The target is a universal stress protein from Nitriliruptor sp.

Target sequence: MRRILVGVDGSAHSATALRWALDEARLTPGGTVTVVHAYRPPEARSYSAYSDAFMDPASRRRRTDEDQTRREEDELHVRQAAERVLERMVGEVKTEEDRDEIKLVTVAQDPAKALVEMSRHADLLVVGSRGRGGFAGLLLGSVSQQCVRHARCAVLVVR

Starting minibinder: MNVIKIASIKPLDPDLILSSSPYSKKAVEEMKRIIKRMLKNSSSLNDEFKKVLKEALSILDDYEESDSKYITIILVEDDDGDAYLEVFIH

Modelled complex:
Amino acid sequence: MRRILVGVDGSAHSATALRWALDEARLTPGGTVTVVHAYRPPEARSYSAYSDAFMDPASRRRRTDEDQTRREEDELHVRQAAERVLERMVGEVKTEEDRDEIKLVTVAQDPAKALVEMSRHADLLVVGSRGRGGFAGLLLGSVSQQCVRHARCAVLVVR
Amino acid sequence: MNVIKIASIKPLDPDLILSSSPYSKKAVEEMKRIIKRMLKNSSSLNDEFKKVLKEALSILDDYEESDSKYITIILVEDDDGDAYLEVFIH
């Protein structure tokens, strides 16, 4: 069974990569597509240890509980936003000719790290290029560069 | 790291990059599959770009597993329609 992994971030480049991956899967019987949106988790909320040192114990405990609650709310909001990005892109790109069995995955991780790790279980990783920036010549975005260098399967960078 | 550059080019904007890391026979077969698909669907490609794709297949057919960990193929068509190939073996 051929396993195609495609990374998306909501950009036009990643939509082109997604279209390519879906076409490839449709033309190859028994192939699978996993669409991955990796998002950076919210930074750990750190408060100055200096400020904590001056709080009484009860105030410190209450603040720690409030920080944990806020972290959980931030994480939920970021995950839900990431899920909406993934669903929107698939809905905009997928057609009725595409397979119904497309696996959708969100990962709270650096995009390059997530894709490289998941590539261990894929036959092909498809990513968009960040393209032409302000530089002449060959330029890849940081995610595509890391995938080309470190993925554990074949990589296709699509423009 | 050993890098072999087969064609000297000045690409403004590479159209497609195929890479395998680490090298494996399975990954090379995937790269071949993709290039063959491009040739099959090539009604809009000029003859020189088709030649470059066939050259890439020849390189992949002849490439044998070695101590190298990566192979990267850069396929470029410039604005003048000239086609170039770069192969990197790391």

All structures and binding changes described here come from computation; none has been observed experimentally.

## Alanine at 30

What does E30A do in the binder's first helix? It is predicted to impair binding. E30 forms a salt bridge with the target's R2 and rests against its D123. Alanine has neither the charge nor the reach for this, which may be why no reliable complex emerges. The starting design remains the current lead.

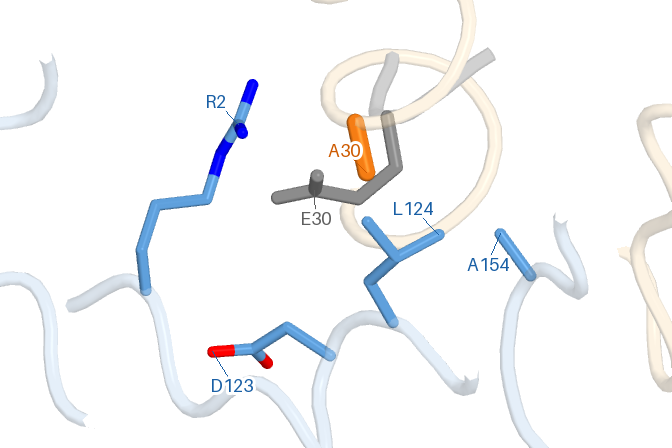
E30A near the target's R2 and D123, with the old side chain gray, the new one orange and target residues blue. Dashes in these pictures mark polar contacts in a single prediction; a bond that most other predictions lack is treated as absent in the text.

## Positions 16 and 37

How does L16Q+R37Y, in the second strand and first helix, fare? Predicted binding is greatly reduced. The binder's L16 lies against the target's L156, and its R37 pairs with the target's E24. The mutations make a hydrophobic contact polar and remove a salt bridge. Either could matter, and the new pose is too uncertain to interpret.

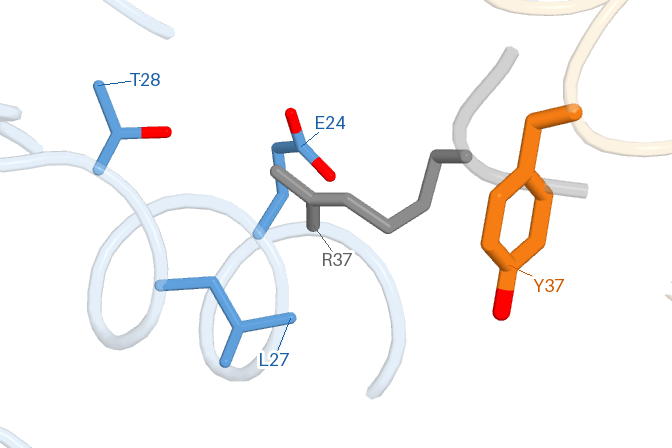
R37Y beside the target's E24, L27 and T28.

## Positions 21 and 34

Does S21G+I34L, in a loop and the first helix, make a difference? Predicted binding is essentially unchanged, so the current lead stays. Glycine gives up serine's hydrogen bonds to the backbone of the target's A151 and C153. Leucine keeps isoleucine's contacts with the target's W20 and L124 while trading L156 for E24. A new backbone hydrogen bond from binder D15 to target R159 may offset the losses.

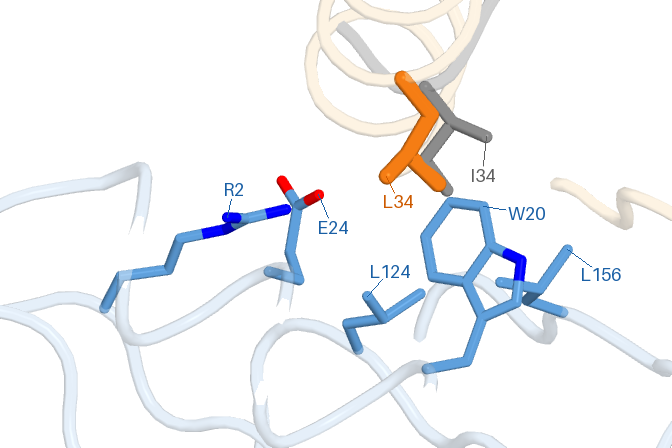
I34L among the target's W20, E24, L124 and L156.

## Positions 14 and 21

What about P14I+S21P, at either end of the second strand? The pair is predicted to be helpful and becomes the current lead. Position 14 loses its contact with the target's L138, while P21 replaces serine's hydrogen bonds with packing against the target's R152 and C153. Binder D15 also settles against target R159. The added packing may outweigh the losses, but neither mutation can be credited alone.

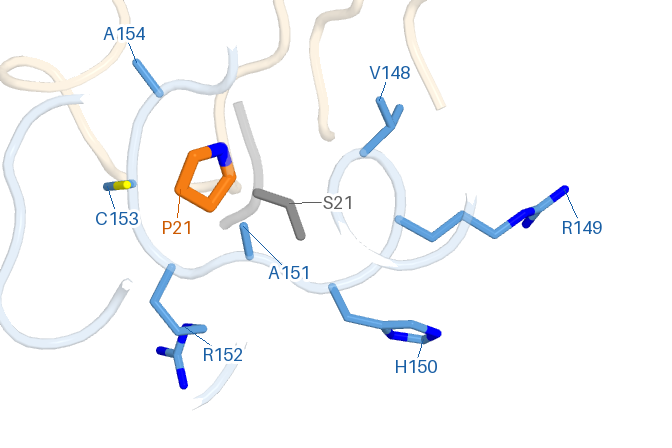
S21P next to the target's A151, R152 and C153.

## Lysine at 77

Does the charge reversal E77K, in the third strand, matter? It is predicted to be harmless, though no improvement, and is not kept. Neither side chain makes lasting contact with the target, which probably explains the tolerance.

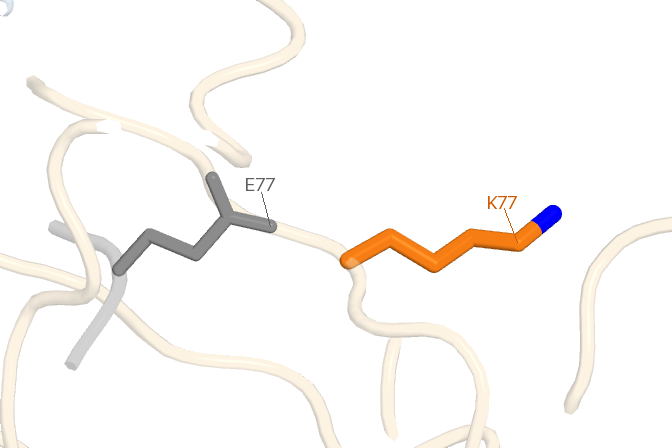
E77K, with the old binder laid onto the new pose and no target residue near enough to draw.

## Phenylalanine at 63

What follows from Y63F in the second helix? Predicted binding is improved, and the mutation joins the current lead. Neither ring holds a contact with the target, so the interface does not explain the gain. Removing the hydroxyl might affect the binder's own packing.

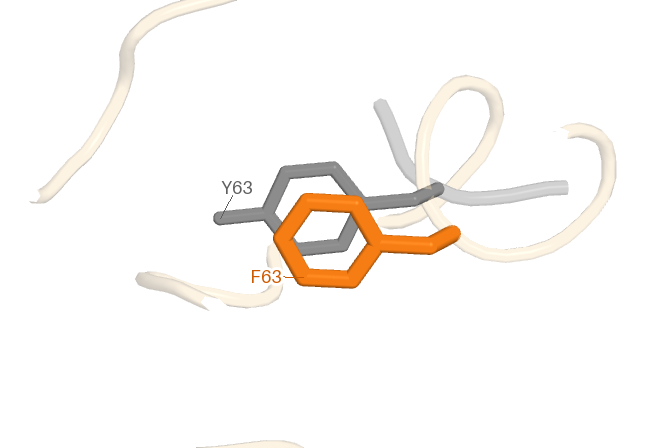
Y63F, with no target residue close enough to show.

## Positions 17 and 33

How does I17V+R33S, in the second strand and first helix, compare? It is predicted to be harmful. Valine preserves the backbone hydrogen bond to the target's V157 but, one carbon smaller, no longer reaches its L140. Serine removes a like-charge encounter with the target's R2, along with the packing that R33 provides there. Lost packing at either site could be responsible.

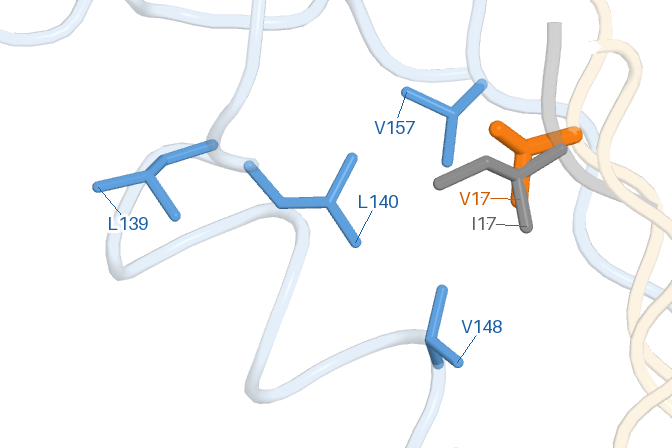
I17V near the target's L140 and V157.

## Positions 30 and 33

What happens with E30Q+R33V, about a helical turn apart? Predicted binding is reduced. Q30 retains the contacts with the target's R2, D123 and A154, but the salt bridge to R2 becomes a hydrogen bond. V33 still touches R2, while binder R37 stops packing against target E24. Together with E30A, this suggests that the negative charge at 30 matters, although V33 may share the cost.

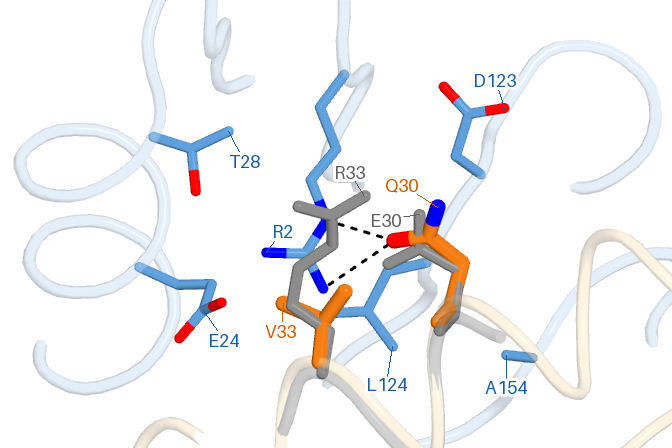
E30Q+R33V near the target's R2, D123 and A154.

## Positions 26 and 30

How is binding affected by K26D+E30Y in the first helix? The pair is predicted to impair it severely. The salt bridges from binder K26 to target D123 and from binder E30 to target R2 both disappear. The pose shifts: D26 meets the target's M1, Y30 hydrogen-bonds to its E24, and binder M38 leaves target W20. Binder R33 gains a salt bridge to E24, which apparently cannot compensate.

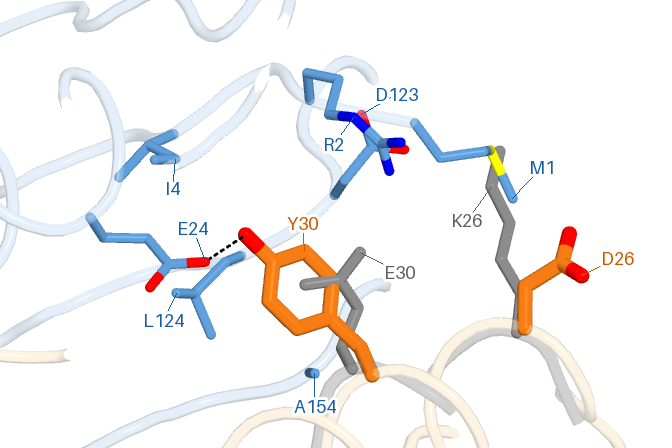
K26D+E30Y around the target's M1, R2, E24 and D123.

## Positions 34 and 41

What does I34K+N41W do farther along that helix? Predicted binding falls sharply, with no dependable pose. The binder's I34 sits against the target's L124 and L156, a hydrophobic patch likely to disfavor charged lysine. N41 only grazes the target's L27, and tryptophan adds considerable bulk there. Their separate effects are unknown.

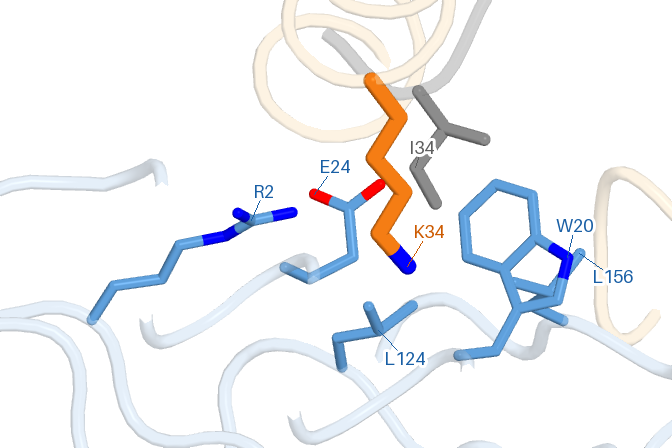
I34K near the target's W20, L124 and L156, with the variant laid onto the earlier design's pose.

## Positions 21 and 33

How does the current lead respond to P21G+R33M, in the loop and first helix? The mutations are predicted to be harmful. Glycine replaces proline's packing on the target's R152 and C153 with only glancing contacts. Methionine still touches the target's R2 and removes the like charge. Every design replacing R33 has fared worse, though always with a second mutation, so relieving that repulsion offers no evident benefit.

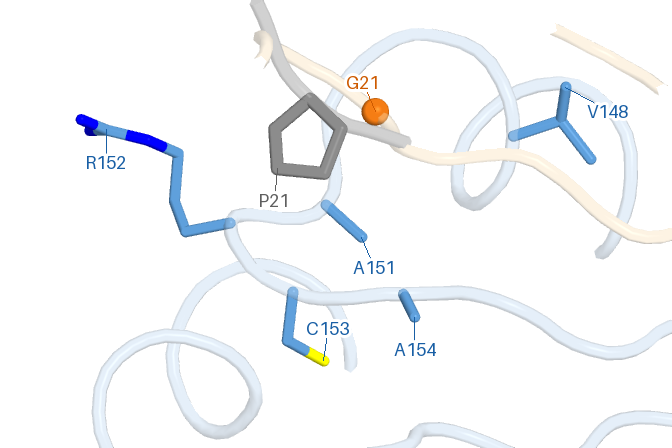
P21G beside the target's A151, R152 and C153.

## Positions 21 and 37

What comes of P21S+R37N in the same loop and helix? This design is predicted to improve binding and becomes the current lead. The restored serine hydrogen-bonds to the backbone of the target's A151 while keeping contact with R152 and C153. N37 trades the salt bridge to target E24 for a hydrogen bond and still touches L27.

The pose shifts, bringing binder Y23 against target R152 and letting binder Y70 hydrogen-bond to the backbone of target V148. The binder's K26 salt bridge and L16 contact with target L156 are lost, so the gain may reflect the overall fit.

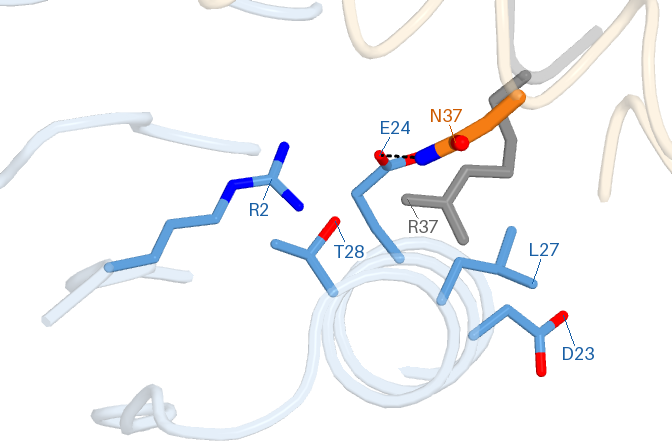
R37N near the target's E24, L27 and T28.

## Positions 3 and 16

What is the effect of V3F+L16E, in an early loop and the second strand? It is predicted to be very harmful, and no trustworthy pose results. The binder's V3 has no stable target contact, whereas L16 now rests on the target's V158. Placing a charge against that hydrophobic residue is the likelier problem, echoing the design containing L16Q, though F3 could contribute.

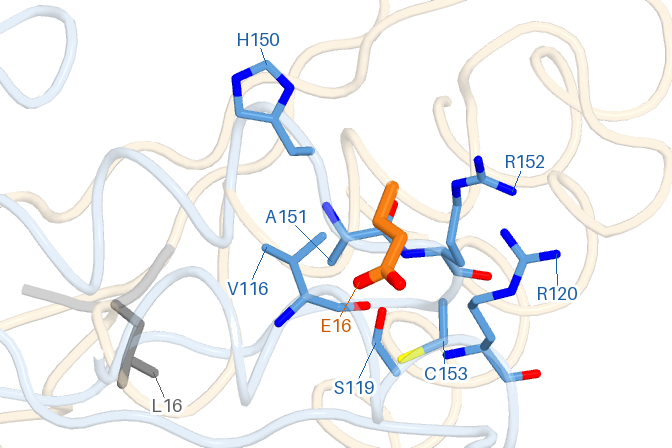
L16E near the target's H150, A151 and R152, with the variant laid onto the earlier design's pose.

## Positions 27 and 84

How does A27P+Y84F, in the first helix and fourth strand, turn out? Predicted binding is much reduced. The binder's A27 fits against the target's A154, which proline scarcely reaches. Proline also lacks the amide hydrogen used in helical hydrogen bonds and may distort this segment. Position 84 has no persistent target contact either way, making A27P the stronger suspect.

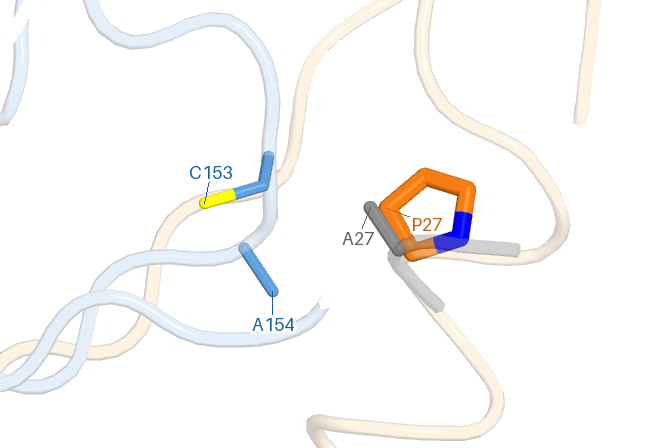
A27P next to the target's C153 and A154.

## Positions 13 and 41

What does D13E+N41Y, in a loop and the first helix, bring? The pair is predicted to be helpful and is kept. Neither acid at 13 holds a target contact at this stage. Tyrosine, like asparagine, lies against the target's L27, and its ring may cover that leucine better. Binder L16 also regains target L156. The contribution of each mutation is unresolved.

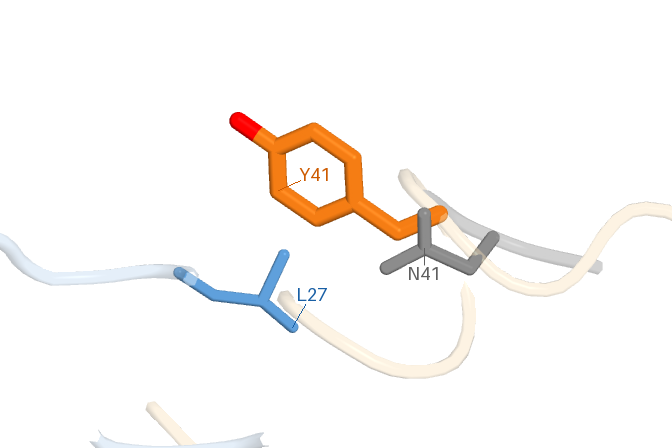
N41Y beside the target's L27.

## What the target favors

This last design is the best overall, with predicted binding far better than at the start and a confidently modelled interface. It carries D13E+P14I+R37N+N41Y+Y63F.

Final sequence: MNVIKIASIKPLEIDLILSSSPYSKKAVEEMKRIIKNMLKYSSSLNDEFKKVLKEALSILDDFEESDSKYITIILVEDDDGDAYLEVFIH

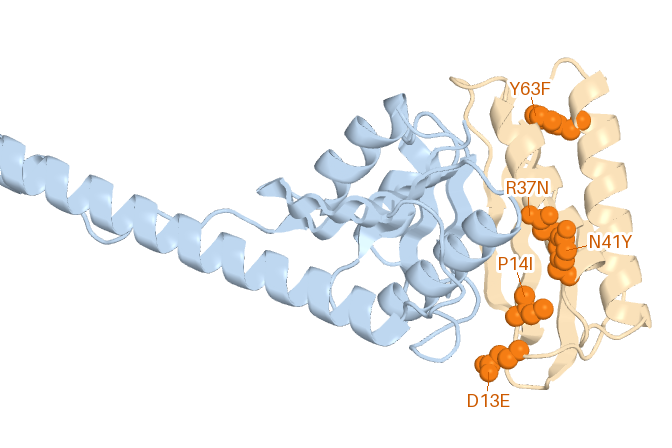
The final complex, with the target pale blue, the binder pale orange and side chains that differ from the start as orange spheres.

The predictions favor a binder strand paired with the target's V155 to R159 through the backbones of D15, I17 and S19. Binder D15 adds a salt bridge to R159, while hydrophobic L16, I17 and L18 together cover the target's W20, L140 and L156 to V158. In the following loop, serine or proline at 21 can fit against the target's R152 and C153.

On the binder's first helix, the predictions favor small alanine at 27, glutamate at 30 facing target R2, and isoleucine or leucine at 34 against target L124. Asparagine at 37 suits the target's E24, tyrosine at 41 suits its L27, and R33 is best retained on present evidence. Away from the interface, phenylalanine is preferred at 63.

The clearest change to avoid is losing the glutamate at 30. Polar or charged residues at 16 and 34, proline at 27 and a smaller side chain at 17 also appear unfavorable, though each was tested only alongside another mutation.